The starting design is a 73-residue minibinder that lays its third strand along a strand of its target, peptidase S24 from Nocardioides.

Target sequence: MHSEREGHPGVDSGVGSGVGSRVRRRWGWAIVRGRSMEQGLRDGDRLLVRWGASPQIGDVVVARFPDGTLAVKRAAERRTTRTGAPGWWLLSDNPGEGVDSRHRGVVPAEDVLAVARRLVRRCRIRHIPSPASSVAPPV

Starting design: EPDGESAVFRTSSGKLVPFRVRPSDEKSPGLGLFNLDVDDAKVAAMSPADRDRFFAAATRVPDRVYARVRAAQ

Predicted complex (target, then binder):
Amino acid sequence: MHSEREGHPGVDSGVGSGVGSRVRRRWGWAIVRGRSMEQGLRDGDRLLVRWGASPQIGDVVVARFPDGTLAVKRAAERRTTRTGAPGWWLLSDNPGEGVDSRHRGVVPAEDVLAVARRLVRRCRIRHIPSPASSVAPPV
Amino acid sequence: EPDGESAVFRTSSGKLVPFRVRPSDEKSPGLGLFNLDVDDAKVAAMSPADRDRFFAAATRVPDRVYARVRAAQ
Repeated sequence: MHSEREGHPGVDSGVGSGVGSRVRRRWGWAIVRGRSMEQGLRDGDRLLVRWGASPQIGDVVVARFPDGTLAVKRAAERRTTRTGAPGWWLLSDNPGEGVDSRHRGVVPAEDVLAVARRLVRRCRIRHIPSPASSVAPPV
Repeated sequence: EPDGESAVFRTSSGKLVPFRVRPSDEKSPGLGLFNLDVDDAKVAAMSPADRDRFFAAATRVPDRVYARVRAAQ
């Protein structure tokens, strides 16, 4: 009856790090496969990612969907899971391609594994395109 | 798992920063995943220009840099 609900100190400290276990932010690379993030990201693009980082709205992330599949998606909106935990509405940049939150619902924040920091294409380092930046202003 | 590749990056001030690129233990048919093992404090201490140079080098896995540094000793 009393064990867990009284000890909600993590509510305040959940921002930025997990105090109860090692925070293991690491650099790494994710190689984009498929077309779900076109036009800004293409098959074969290499993303410099920060494993363990918390995303902000608009970030490209590596996430694990409930079926265990890892994918690259855009963190579109902060949401809350059914249990009240933080989560994300993750979207493909290319509508109609790939599976995203429109099909699988809210992804818990713990399943957002990394944030992309840079795009590497043809051995050149670039900023990660945003949907607004990578798409010409509306005509 | 295949061995990773290790190298040493030299900053513009001459500081040596060891790093290693190795395949991730996570497997995903939709993604190629790699770890970059490096001391976070050393990366954070780099200038923005050195950091860009570092990540560009790490993307290419430049193990030849380490061999050069050792040969110069």

Backbone hydrogen bonds join binder Gly32, Phe34 and Leu36 to target Ile31, Trp29 and Trp27, respectively. The binder's second helix rests against those tryptophans and nearby aliphatic side chains, while its Glu26, Asp37 and Asp40 form salt bridges with target Arg64, Arg26 and Arg50.

All structures and binding effects described here are predicted by computation, not measured in a laboratory. Each mutant makes replacements in the binder and is compared with the parent sequence, meaning the best design up to that point.

## Mutant 1: positions 32 and 40

Gly32 pairs its backbone with target Ile31, and Asp40, in the first helix, bridges to target Arg50. What happens with alanine in place of Gly32 and glutamate in place of Asp40?

Prediction: The mutant outperforms the starting design in silico and becomes the parent sequence. Both interactions survive, Ala32 adds side-chain contact with target Ile31, and the longer Glu40 reaches target Trp27. Binder Ala58 also meets target Trp29. The extra packing may help, but neither replacement can be credited alone.

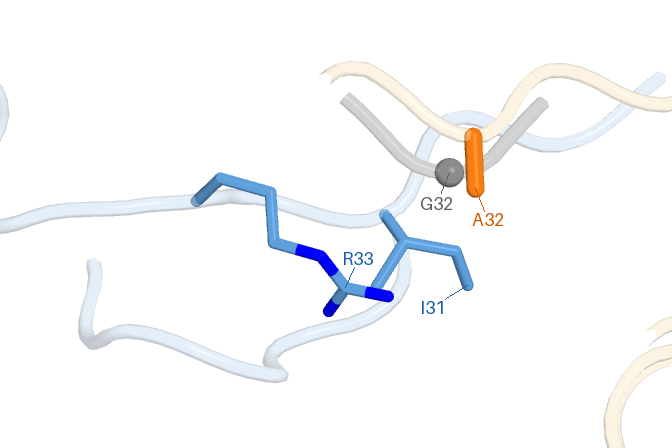
Alanine in place of Gly32 near target Ile31 and Arg33, with the old side chain gray, the new one orange and target residues blue, as in all close-ups. Only one of the repeated predictions is pictured each time, with dashes for its possible hydrogen bonds; a bond that most other predictions lack is treated as absent in the text.

## Mutant 2: position 31

Leu31, in the third strand, lies against target Leu70, Ala71 and Val72. How does the smaller valine fare in place of Leu31?

Prediction: Computed binding is about the same, so the parent sequence stays. Val31 keeps target Leu70 and Val72 and trades Ala71 for Ala30, suggesting that this hydrophobic patch accepts more than one shape.

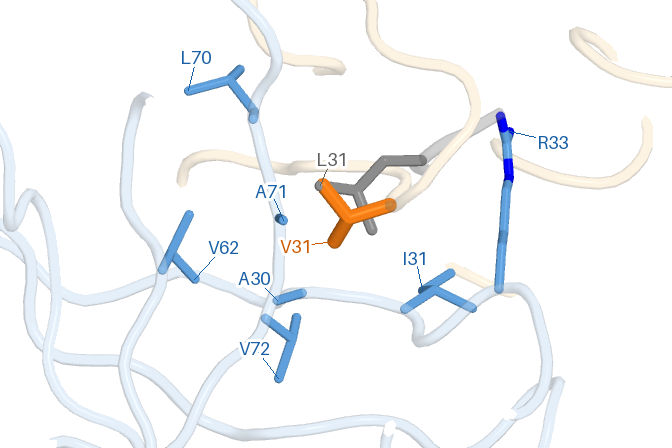
Valine in place of Leu31, with target Ala30, Leu70, Ala71 and Val72.

## Mutant 3: positions 28 and 36

Ser28, in a loop, touches target Leu70, while Leu36 both pairs with and leans on target Trp27. What follows from methionine in place of Ser28 and isoleucine in place of Leu36?

Prediction: This mutant is predicted to bind worse and is dropped. Met28 still touches target Leu70, and Ile36 extends its contacts to target Gly28 and Trp29. However, binder Phe34 loses target Ile31 and Trp51, and binder Ala58 loses target Trp29. The interface may be settling less favorably, though which replacement is responsible remains unclear.

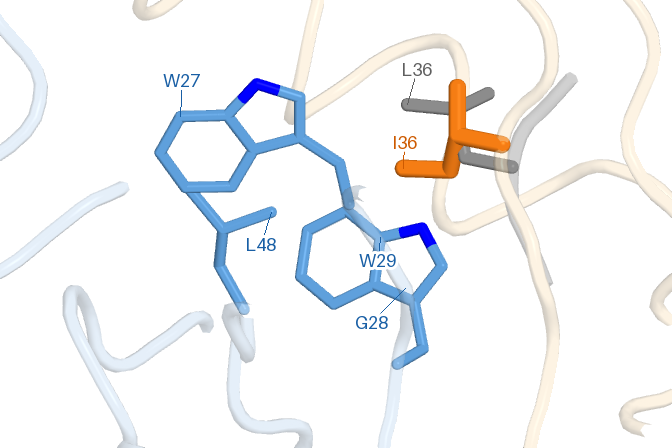
Isoleucine in place of Leu36, with target Trp27, Gly28, Trp29 and Leu48.

## Mutant 4: position 40

Glu40 rests on target Trp27 and forms a salt bridge with target Arg50. What does alanine do in place of Glu40?

Prediction: It underperforms in silico, and the glutamate is retained. Ala40 makes no lasting contact with the target. A methyl group has neither charge nor reach, so the lost salt bridge and packing probably account for the decline.

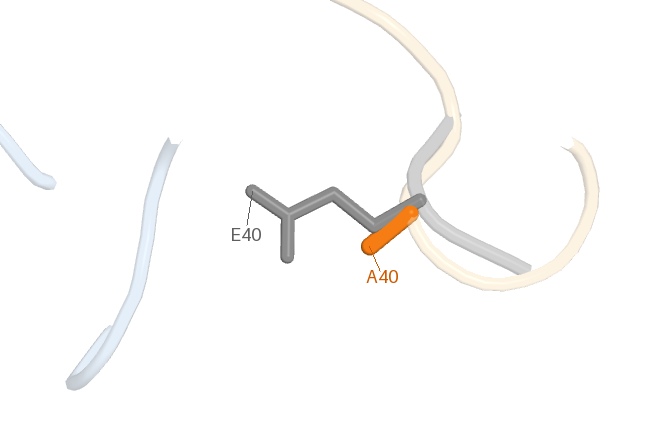
Alanine in place of Glu40, with the old binder laid onto the new pose and no target residue close enough to draw.

## Mutant 5: position 34

Phe34 pairs its backbone with target Trp29, touches Trp29 and Ile31, and makes a backbone hydrogen bond to target Trp51. What comes of valine in place of Phe34?

Prediction: The mutant roughly ties the parent sequence in silico and is not kept. Val34 holds on to target Trp29 but lets go of Ile31 and Trp51. Binder Tyr66 now meets target Ile31, which may compensate for the missing ring.

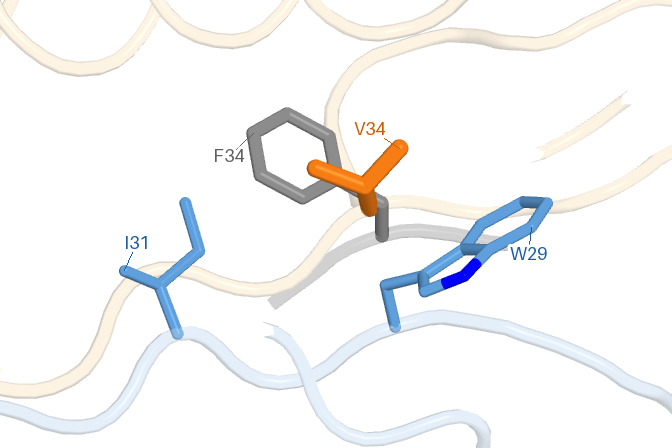
Valine in place of Phe34, with target Trp29 and Ile31.

## Mutant 6: position 31

Leu31 covers target Leu70, Ala71 and Val72 with a branched side chain. Does unbranched methionine in place of Leu31 make a difference?

Prediction: Modelled binding hardly moves, and leucine stays. Met31 touches the same target residues, so its flexible, nonpolar chain probably does much the same job.

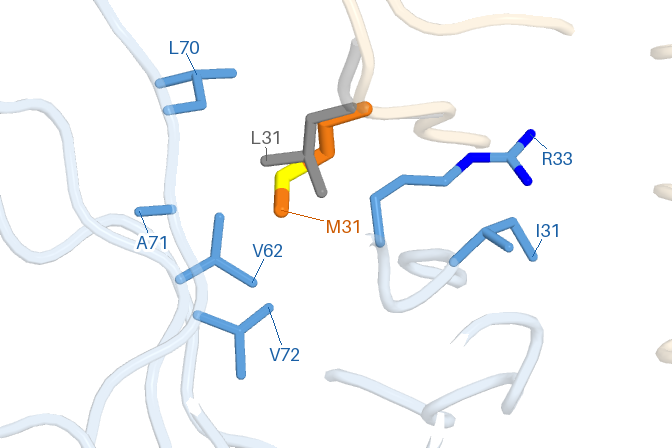
Methionine in place of Leu31, with target Leu70, Ala71 and Val72.

## Mutant 7: position 62

Pro62 sits in the second helix, against target Trp29. What is the effect of leucine in place of Pro62?

Prediction: The mutant is predicted to bind far better and becomes the parent sequence. Leu62 still touches target Trp29. Around it, binder Thr59 shifts its packing from target Trp29 to Arg46, and binder Tyr66 gains target Ile31 and Arg46.

Proline lacks the amide hydrogen needed for a helical hydrogen bond, whereas leucine suits helices well. A plausible explanation is therefore a more regular helix that seats better on the target, with a larger hydrophobic side chain beside the tryptophan.

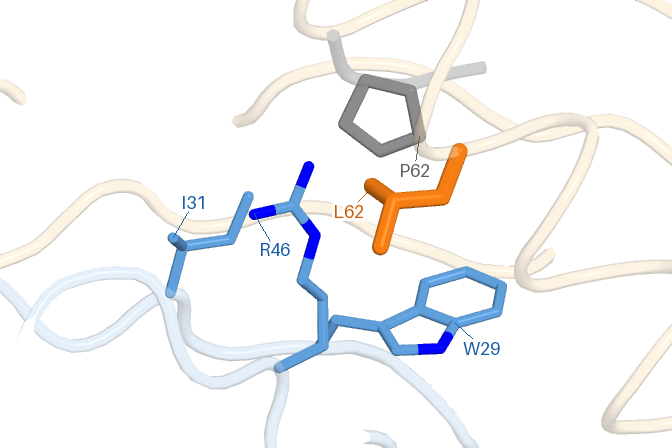
Leucine in place of Pro62, with target Trp29, Ile31 and Arg46.

## Mutant 8: position 55

Phe55, earlier in the same helix, contacts target Trp27 and Leu48. How does the design respond to leucine in place of Phe55?

Prediction: It performs about equally in silico, leaving the parent sequence unchanged. Leu55 gives up target Trp27, keeps Leu48 and picks up Arg118, Val120 and Ile125. Binder Thr59 and Tyr66 lose their packing against target Arg46, so gains and losses may cancel.

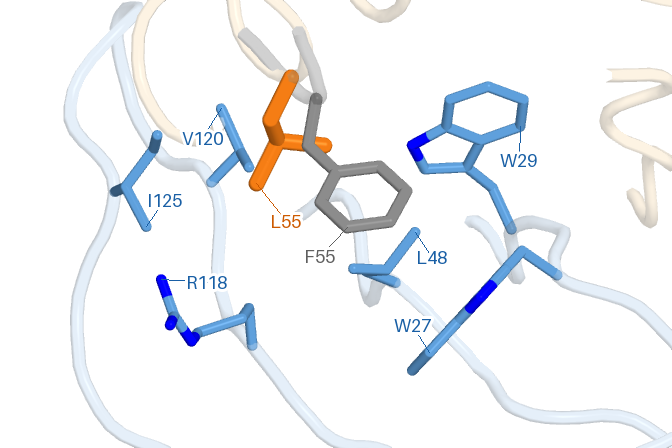
Leucine in place of Phe55, with target Trp27, Leu48, Arg118, Val120 and Ile125.

## Mutant 9: positions 22 and 31

Arg22, in the second strand, lies near the similarly charged target Arg26, and Leu31 sits on target Leu70, Ala71 and Val72. What about leucine in place of Arg22 and phenylalanine in place of Leu31?

Prediction: No clear change in binding is predicted, and neither replacement is adopted. Leu22 has no steady target partner, while Phe31 covers the same patch as leucine. Unless the replacements offset each other, the like-charge pairing seems to cost little.

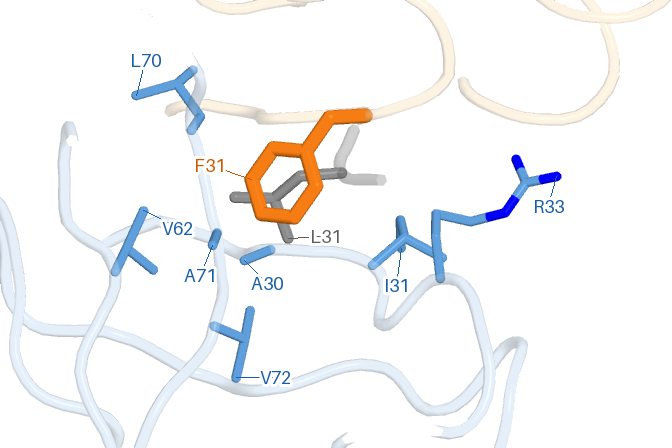
Phenylalanine in place of Leu31, with target Leu70, Ala71 and Val72.

## Mutant 10: positions 29 and 32

Pro29, in a loop, only grazes target Arg33, while Ala32 pairs with and touches target Ile31. What results from phenylalanine in place of Pro29 and leucine in place of Ala32?

Prediction: The mutant comes out about level in silico and is set aside. Phe29 merely brushes target Leu70, and Leu32 repeats alanine's contacts. The added bulk apparently finds little new surface to bury.

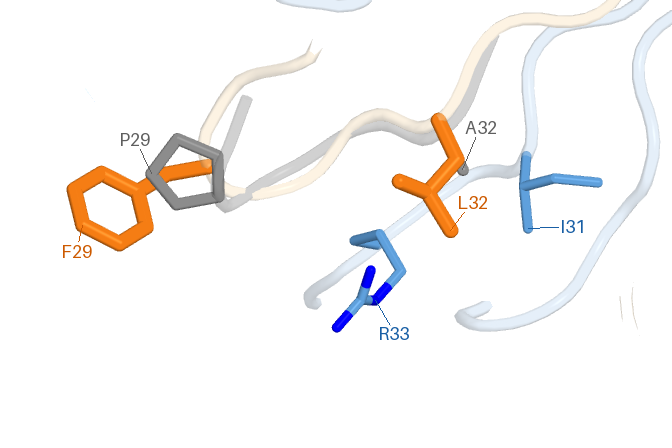
Leucine in place of Ala32 and phenylalanine in place of Pro29, with target Ile31 and Arg33.

## Mutant 11: position 35

Asn35, in the third strand, hydrogen-bonds to target Trp51. What changes with tyrosine in place of Asn35?

Prediction: Expected binding stays much the same, so asparagine remains. Tyr35 exchanges the hydrogen bond for packing against target Arg26 and Trp51, and binder Glu40 gains a hydrogen bond to the backbone of target Trp27. The trade appears to be roughly even.

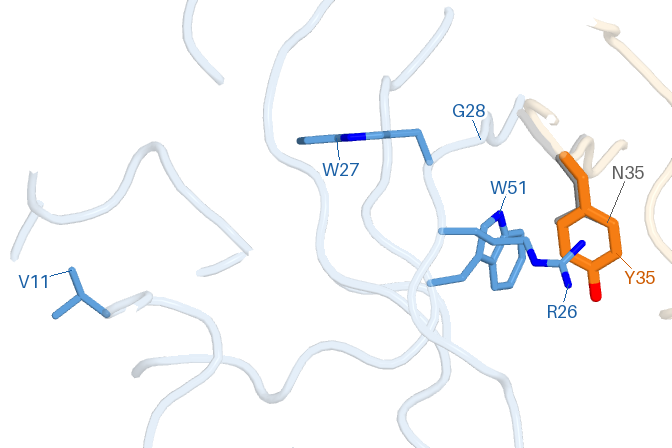
Tyrosine in place of Asn35, with target Arg26, Trp27 and Trp51.

## Mutant 12: positions 31 and 32

Leu31 touches target Leu70, Ala71 and Val72, and Ala32 engages target Ile31 through backbone and side chain. How does a polar pair fare, with threonine in place of Leu31 and glutamine in place of Ala32?

Prediction: The pair is predicted to bind about as well and is not carried forward. Thr31 retains packing only on target Leu70 but hydrogen-bonds to the backbone of target Ile31, perhaps making up the difference. Gln32 preserves alanine's contacts.

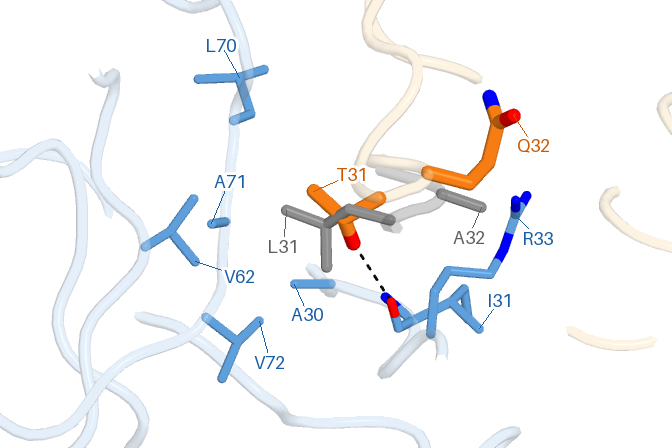
Threonine in place of Leu31 and glutamine in place of Ala32, with target Ile31, Leu70, Ala71 and Val72.

## Mutant 13: position 36

Leu36 pairs its backbone with target Trp27 and now touches both Trp27 and Trp29. What happens with aspartate in place of Leu36?

Prediction: In silico there is little to separate them, and leucine is kept. Asp36 preserves the pairing and packing with target Trp27. It also hydrogen-bonds to target Trp29, while binder Thr59 loses its own bond to that residue. The new partner may offset the cost of placing a charge beside aromatic rings.

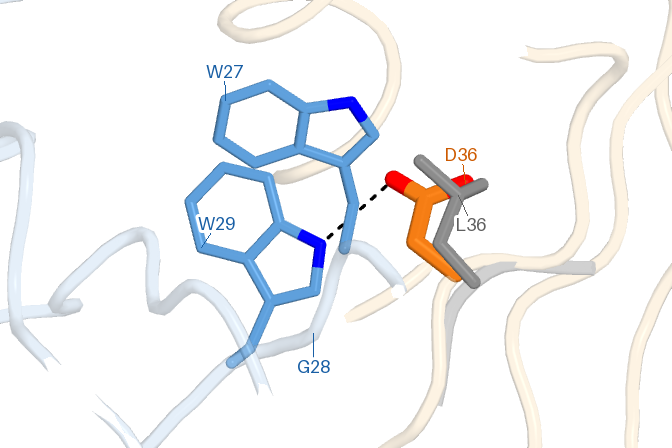
Aspartate in place of Leu36, with target Trp27, Gly28 and Trp29.

## Mutant 14: position 32

Ala32 meets target Ile31 with a backbone hydrogen bond and its methyl group. Does methionine in place of Ala32 alter the outcome?

Prediction: Computed binding is essentially unchanged, and the parent sequence stands. Met32 makes the same contacts, as leucine and glutamine do, suggesting that extra length adds little here.

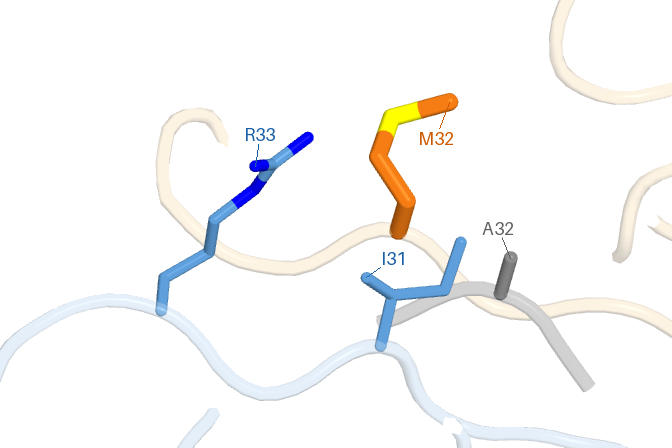
Methionine in place of Ala32, with target Ile31 and Arg33.

## Mutant 15: positions 21 and 31

Val21, in the second strand, touches target Trp29, and Leu31 rests on target Leu70, Ala71 and Val72. What follows from isoleucine in place of Val21 and lysine in place of Leu31?

Prediction: The mutant performs similarly in silico and is passed over. Ile21 keeps target Trp29, while Lys31 only skims target Leu70 and Ala71. The contacts do not explain why that loss goes unpenalized; this patch may simply contribute little.

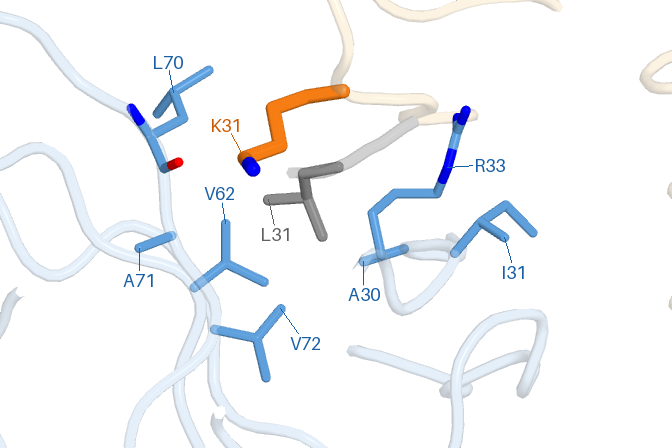
Lysine in place of Leu31, with target Leu70, Ala71 and Val72.

## Mutant 16: positions 24 and 35

Ser24, in a loop, has no lasting target contact, whereas Asn35 hydrogen-bonds to target Trp51. What comes of aspartate in place of Ser24 and glutamine in place of Asn35?

Prediction: Predicted binding is comparable, so the parent sequence is retained. Asp24 also finds no partner, and Gln35 leans on target Trp51 without the hydrogen bond. As with tyrosine, packing seems an adequate substitute.

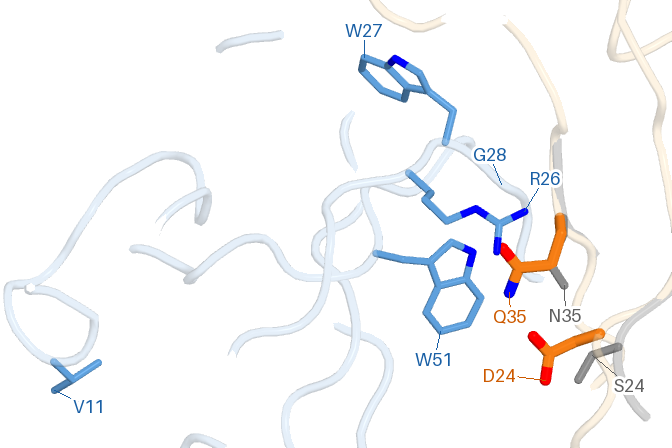
Glutamine in place of Asn35 and aspartate in place of Ser24, with target Arg26, Trp27 and Trp51.

## The final design and its target

Mutant 7 is the best overall, carrying alanine in place of Gly32, glutamate in place of Asp40 and leucine in place of Pro62. It is predicted to bind far better than the starting design, with a confidently modelled interface.

Final design: EPDGESAVFRTSSGKLVPFRVRPSDEKSPGLALFNLDVDEAKVAAMSPADRDRFFAAATRVLDRVYARVRAAQ

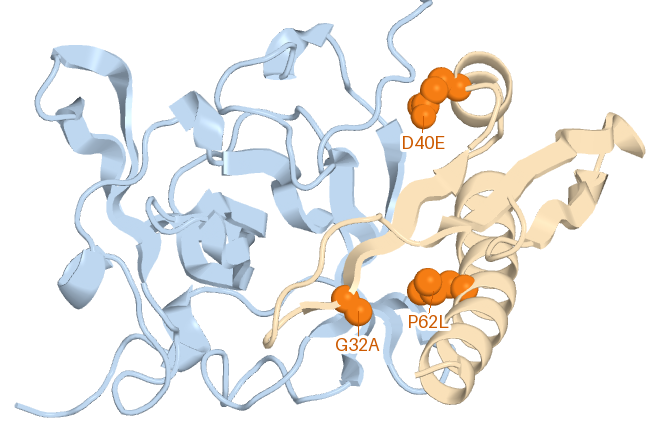
The whole final complex, with the target pale blue, the binder pale orange and side chains that differ from the start as orange spheres.

The predictions favor a binder strand whose positions 32, 34 and 36 pair with target Ile31, Trp29 and Trp27. That pairing persists through varied side chains, and extra bulk at binder position 32 brings no gain. Binder positions 31 and 35 likewise accept polar or hydrophobic residues.

Beside the strand, the models favor a helix with a hydrophobic residue at binder position 55 and, above all, leucine at 62 against target Trp29. They also favor glutamate at binder position 40, facing target Arg50. Binder Glu26, Asp37 and Asp63 bridge to target Arg64, Arg26 and Arg46, though their contributions are untested. The choices to avoid, on these predictions, are proline at 62, alanine at 40, and the combination of methionine at 28 with isoleucine at 36.